A minibinder for a Reichenbachiella 3-hydroxyacyl-ACP dehydratase

The surface we are covering, on a 3-hydroxyacyl-ACP dehydratase from Reichenbachiella, has three parts: an exposed strand edge, a neighbouring helix that runs from nonpolar to charged, and the loops around them. Our 68-residue binder lays its first strand along that edge and two helices beside it. Every structure and binding effect here comes from a computer prediction, not a laboratory experiment.

Target sequence: MNNFHDLITFGDLRREEDEYVVPLTIDATHDVFDGHFPQHPVLPGVVTMEVLRRALELATQQKLRLSTAANIKFLGMIDPRATPEMVMRFSVTDSDDGLKVKASLRAAGDDSIVFKQQATFHVY

Starting binder: SIIIEFLSKPNFEDFVKNAAKFPDLLDEDDDIDKKFIKIIYKKLKKLEKEYKSDDKTIRVNLDDQDLN

The two are predicted to dock like this:
């Protein structure tokens, strides 16, 4: 099985107001989709959690691990052939308890939200 | 604690099905990530057996004991 870097390609990280914005592209031909609905490939929801963690490492240049989460919301199923281009938007606030993060994953074309997370991460 | 919400039963079932395979996508150097995902998977798999299936939104709470 190929690594995560073969499935998800990040574009250039940027800032818009108080948010980081990172575009990403899903490889719809990745082996992970072979066994995940033969007629209708769906990006595994657990992958979106790892997408955020890696996006945070791009923005902060630090190793991060999820500590607590007020919510992690899976709001839609992602068809990699229909919406291969997505955007992760997130804000990071430094606090005594770690990095507080609010994030959303959105389809690039219509800005529809498929994933949200409000959580605290520890820096290692 | 970690609170996870799924919009629908298909979202929950997709997550549980794929969480078992997700550690295979990670490198050996990501041991902490693999341990964390395995803990989440075990909890969600247990809840899947107990879940009634009629609710539109599924809310899962992973407390400190679940997360070590």
């Amino acid at each position: 099985m190929n690594n995560f870097h073969d499935l998800i390609t990040f574009g250039d990280l940027r800032r818009e107001e108080d948010e980081y914005v990172v575009p990403l592209t899903i490889d719809a031909t990745h082996d992970v989709f072979d066994g995940h609905f033969p007629q209708h490939p769906v990006l595994p929801g657990v992958v979106t959690m790892e997408v955020l963690r890696r996006a945070l490492e791009l923005a902060t240049q630090q190793k991060l691990r999820l500590s607590t989460a007020a919510n992690i919301k899976f709001l839609g199923m992602i068809d990699p052939r229909a919406t291969p281009e997505m955007v992760m938007r997130f804000s990071v606030t430094d606090s005594d308890d770690g990095l507080k993060v609010k994030a959303s994953l959105r389809a690039a074309g219509d800005d529809s939200i498929v994933f949200k997370q409000q959580a605290t991460f520890h820096v290692y | 604690s970690i609170i996870i919400e799924f919009l629908s039963k298909p979202n929950f079932e997709d997550f549980v099905k794929n969480a078992a395979k997700f550690p295979d996508l990670l490198d050996e150097d990501d041991d902490i990530d693999k341990k964390f995902i395995k803990i989440i998977y075990k909890k969600l798999k247990k809840l899947e057996k107990e879940y009634k299936s009629d609710d539109k939104t599924i809310r899962v709470n992973l407390d400190d004991q679940d997360l070590n």

Each variant is built on the best design so far, which we call the template.

Variant 1. We begin with N18H. In the binder's first helix, Asn18 hydrogen-bonds to the target's His36 and rests against it and Pro44. The mutant's predicted binding is greatly diminished, and we keep the template. No reliable pose emerges, so we can only infer that a rigid ring is too bulky for this spot.

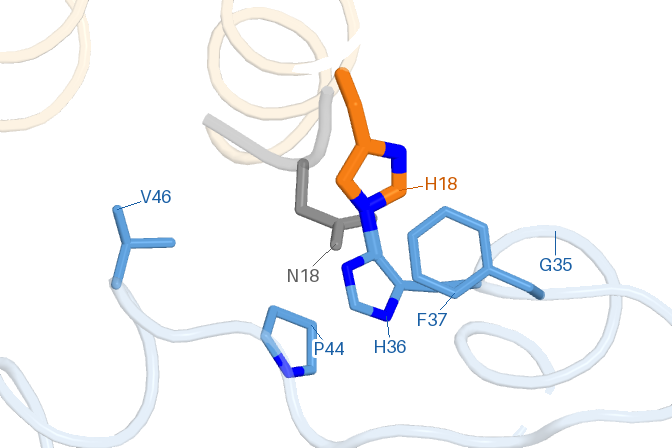
N18H near the target's His36, Pro44 and Val46, with the old side chain gray, the new one orange and target residues blue. Here and below, any dashes link polar atoms that lie close in one sampled model; the text follows the consensus of the predictions, so the two can differ.

Variant 2. Next come L7M, P10M, L25I and L26T. The binder's Leu7 makes a backbone hydrogen bond to target Phe74 and contacts Leu75, while its Pro10 grazes Met77. Its Leu25 bonds through the backbone to target Phe4, and its Leu26 leans on Glu50. Relative to the template, these changes greatly weaken the predicted association. The model cannot place the binder convincingly, and we cannot single out a culprit.

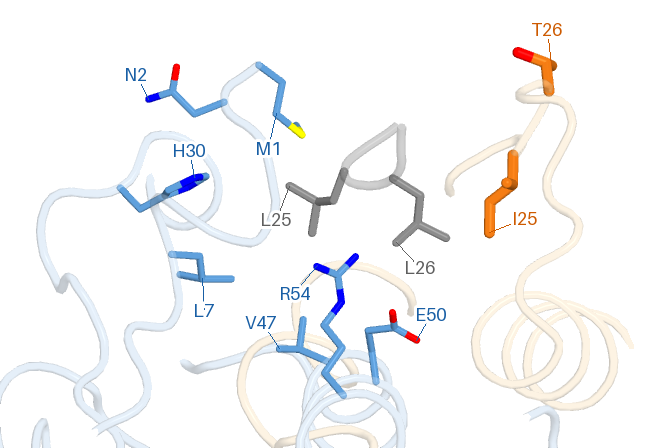
L25I and L26T, laid onto the template's pose, near target His30, Val47, Glu50 and Arg54.

Variant 3. Now take F6R, F15Y, A19G and L25A. The binder's Phe6 lies against target Phe74, and its Phe15 nestles among Gly45, Val46, Met49 and Phe74. Its Ala19 brushes target Val46, and Leu25 has that backbone bond. This variant is predicted to engage the target less strongly, with no dependable pose. Polar groups on a greasy patch could be responsible, as could a helix loosened by glycine.

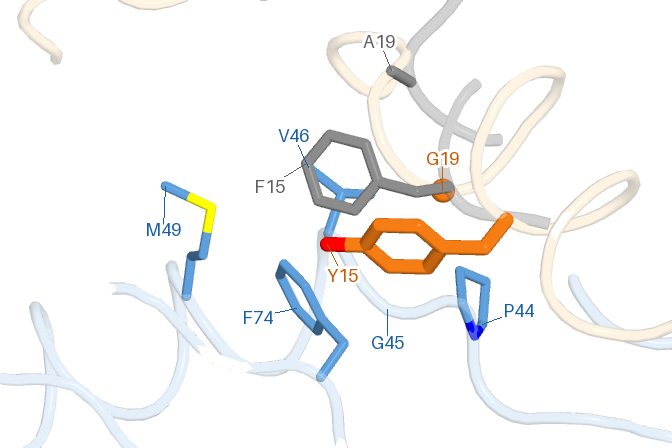
F15Y and A19G, laid onto the template's pose, near target Gly45, Val46, Met49 and Phe74.

Variant 4. Here we have L25D alone, at the end of the binder's first helix, where the backbone bonds to target Phe4. The change hurts predicted binding and leaves the pose uncertain. Aspartate has the same backbone groups, so the side chain presumably matters too, perhaps because its charge is costly to bury.

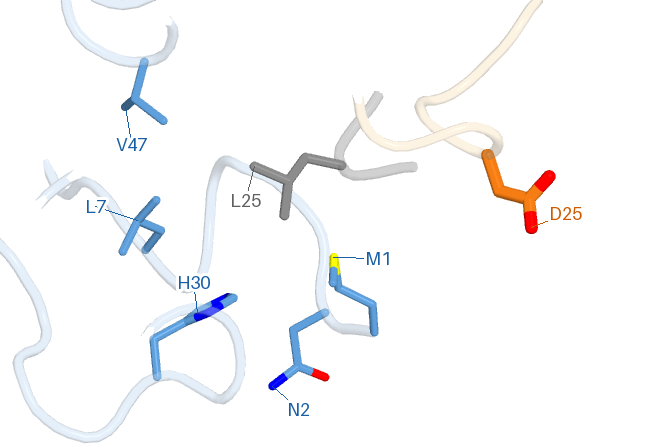
L25D, laid onto the template's pose, near target Met1, Asn2, Leu7, His30 and Val47.

Variant 5. We turn to N11L. The binder's Asn11 only skims the target's Phe74, Gly76 and Met77. For N11L, computed binding is higher, and this becomes our template. Leucine settles against target Leu75, Gly76 and Met77, plausibly suiting that nonpolar loop better than an amide does. Elsewhere, binder Asp30 gains a salt bridge to Arg53 and binder Ile37 reaches Val46, so the benefit need not be local.

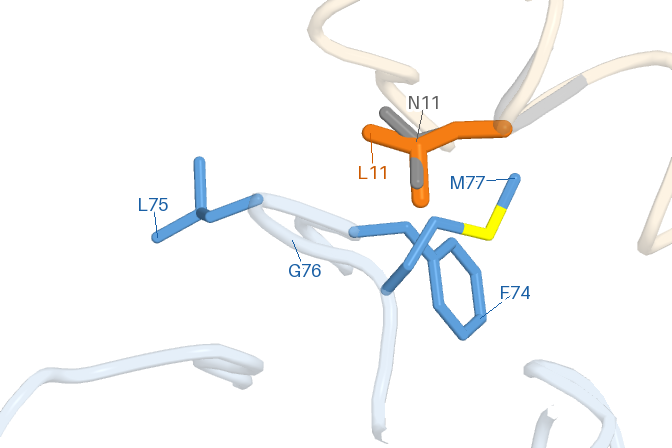
N11L beside target Phe74, Leu75, Gly76 and Met77.

Variant 6. Consider I4L, L7K, N18T and I32E. The binder's Ile4 contacts target Ile72 and Phe74, and its Ile32 contacts Arg65 and Tyr124. Its Leu7 sits at the strand edge and its Asn18 by target His36, as before. The predicted effect is stronger binding, and we carry all four forward. Binder Leu4 stays on Phe74, Lys7 keeps the backbone bond and Leu75 contact, and compact Thr18 fits against His36 and Pro44. Binder Glu32 hardly reaches Tyr124, while Phe22 picks up target Phe4. We cannot divide the credit.

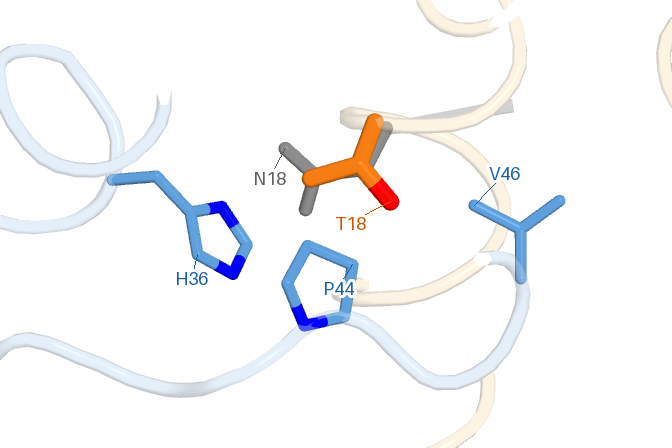
N18T beside target His36, Pro44 and Val46.

Variant 7. Now we combine L11Y, F15G, T18M and A19L along the binder's first helix. Leu11 covers target Leu75 through Met77, Phe15 fills the patch around Met49, Thr18 meets His36 and Pro44, and Ala19 brushes Val46. The mutant's modelled binding is sharply diminished, without a trustworthy pose. Losing the phenylalanine ring is a natural suspect, but the three larger side chains might also crowd the interface.

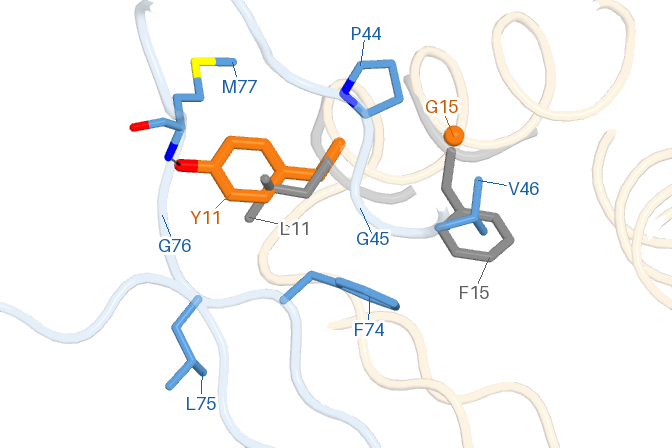
L11Y and F15G near target Gly45, Val46, Phe74, Leu75 and Met77.

Variant 8. Next is D27L, in the loop between the binder's first two helices, where Asp27 lightly touches target His5 and Arg54. Relative to the template, D27L weakens the predicted association. Leucine finds target Glu50, but binder Phe22 loses Phe4 and Glu50, and binder Leu25 loses its backbone bond. Binder Asp31 also approaches the like-charged Glu50. The new contact apparently costs its neighbours their seating.

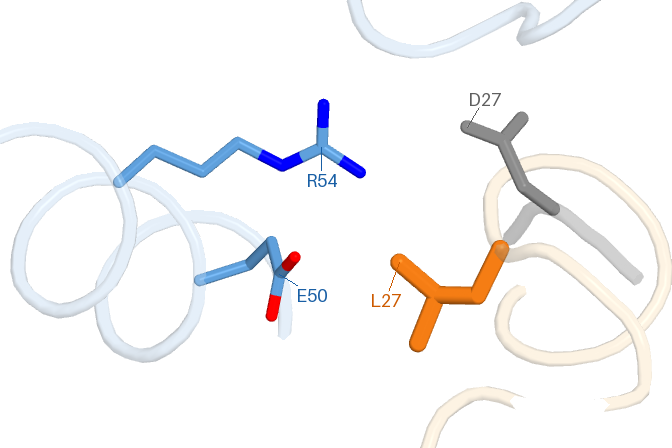
D27L near target Glu50 and Arg54, with the old binder laid onto the new pose.

Variant 9. With L11S we revisit the binder leucine lying on target Leu75, Gly76 and Met77. This variant is expected to engage the target about as strongly as the template, which we retain. Serine merely grazes Phe74, while binder Ile2 gains a backbone bond to Thr68 and binder Glu32 meets Arg65. Those gains may compensate, but leucine's packing looks dispensable in this template.

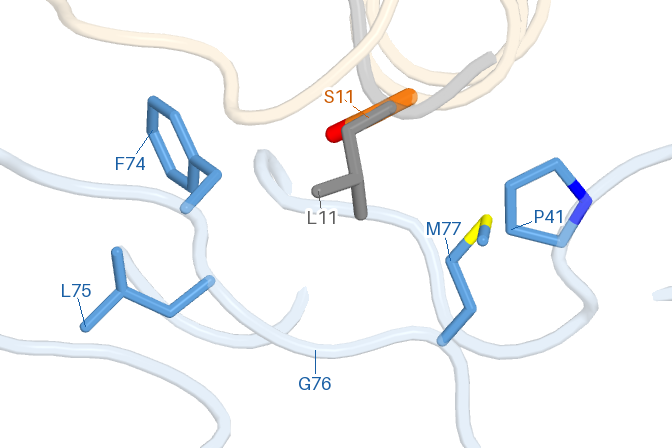
L11S near target Pro41, Phe74, Leu75, Gly76 and Met77.

Variant 10. Take L26D, where the binder's leucine rests on target Glu50. The change hurts modelled binding. Aspartate forms a salt bridge with target Arg54, but also sits close to Glu50, and binder Asp30 loses its bridge to Arg53. Repulsion and lost packing probably outweigh the new pairing.

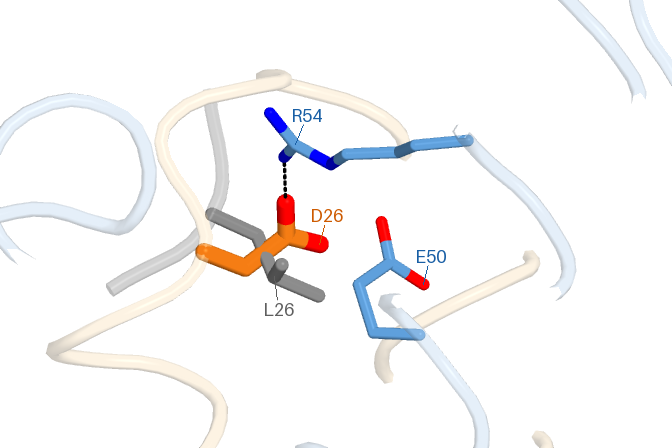
L26D beside target Glu50 and Arg54.

Variant 11. Here we group S1E, F6R, L11Y and F22Y. The binder's Ser1 bonds through the backbone to target Ala69, its Phe6 contacts Phe74, and its Leu11 covers the Met77 loop. Its Phe22 lies across target Phe4, Val46, Val47 and Glu50. For this set, predicted binding is much lower, and no firm pose appears. F6R and L11Y each featured in an earlier setback, though neither is tested alone.

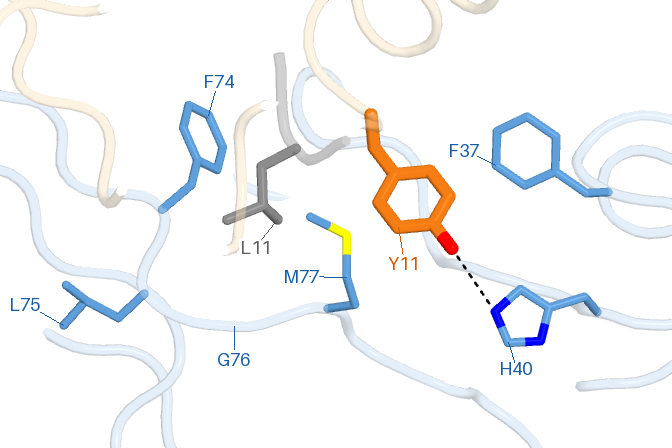
L11Y near target Phe37, His40, Phe74, Leu75 and Met77.

Variant 12. Now A19V, at the binder alanine that just reaches target Val46. The expected effect is that binding gets neither stronger nor weaker, so the template stands. Valine does make fuller contact with Val46, while binder Asp30 trades its salt bridges with Arg53 and Arg54 for Arg65, which binder Asp33 also engages. There seems to be room here, but little to gain.

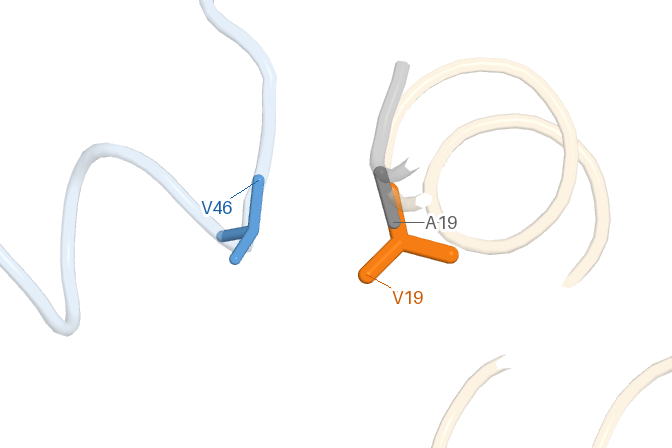
A19V beside target Val46.

Variant 13. We move to L4Y, D14I, L26N and D33H. The binder's Leu4 touches target Phe74, and its Asp14 hydrogen-bonds to His36 and the Gly45 backbone. Its Leu26 rests on target Glu50, and its Asp33 pairs with Arg53. The mutant's computed binding is severely diminished, with no credible pose. Removing the aspartates' polar interactions could explain this, though the other two changes may contribute.

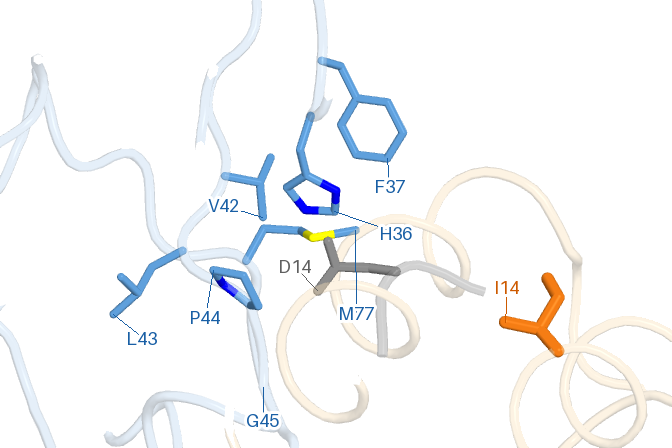
D14I, laid onto the template's pose, near target His36, Val42, Gly45 and Met77.

Variant 14. E32R reverses a charge in the binder's second helix, where Glu32 makes only glancing contact with target Tyr124. Relative to the template, it weakens the predicted association. The arginine finds no lasting partner, so contacts explain little. A positive charge may simply be unwelcome near target Arg65.

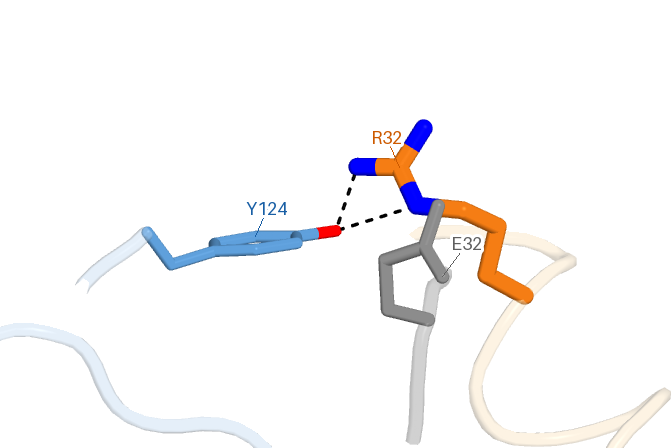
E32R near target Tyr124.

Variant 15. Consider F6M, on the binder's strand, where Phe6 lies against target Phe74. This variant is predicted to engage the target far less strongly than the template. Methionine still touches Phe74, so the contact partner alone cannot explain the drop. A flat, rigid ring may pack better or help hold the binder's fold.

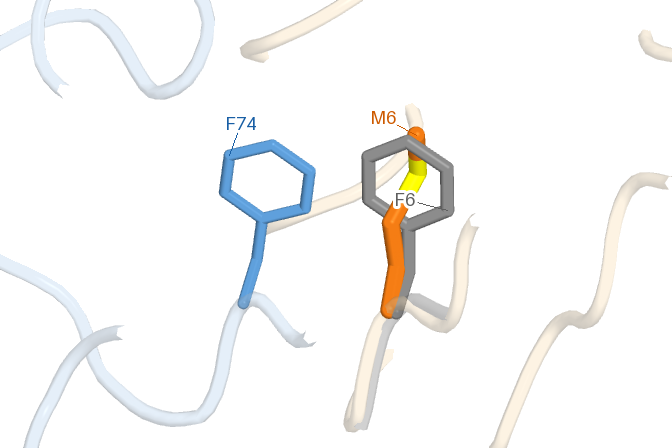
F6M beside target Phe74.

Variant 16. D33E lengthens a binder side chain that forms a salt bridge with target Arg53, close to the like-charged Glu50. The change helps predicted binding, and we adopt it. Glutamate keeps those same neighbours, while binder Lys17 gains contact with Gly35 and binder Asp27 bridges to Arg54. Extra reach, or glutamate's greater liking for helices, may let the binder settle more comfortably.

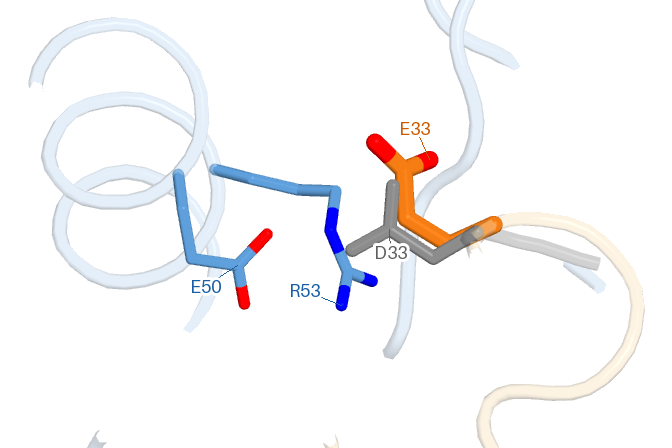
D33E beside target Glu50 and Arg53.

That gives our best design, carrying I4L, L7K, N11L, N18T, I32E and D33E. It is predicted to bind far better than the start, with a confidently modelled interface.

Final binder: SIILEFKSKPLFEDFVKTAAKFPDLLDEDDDEEKKFIKIIYKKLKKLEKEYKSDDKTIRVNLDDQDLN

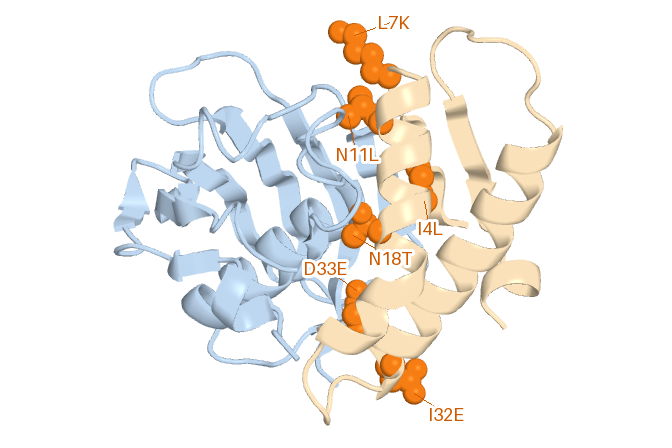
The final complex, with the target pale blue, the binder pale orange and side chains that differ from the start as orange spheres.

So what does this target want? The predictions favor a binder strand whose backbone, at positions 1, 3, 5 and 7, pairs with the target's edge from Thr68 to Phe74. Beside it they favor nonpolar cover, above all binder Phe6 on target Phe74. The binder's Phe15, Phe22 and Phe36 also span target Val46, Val47 and Met49, though none is tested alone. Binder position 18 seems to need a compact polar residue by target His36, and positions 25 and 26 do best keeping leucine. Position 11 accepts leucine or serine, and position 19 alanine or valine.

Facing the target's Arg53, Arg54 and Lys63, the predictions favor binder acids at 27, 30 and 33, with glutamate preferred at 33. Placement matters, because target Glu50 sits among those charges. In the binder, they argue against aspartate at 25 or 26, leucine at 27, arginine at 32, histidine at 18 and giving up the ring at 6.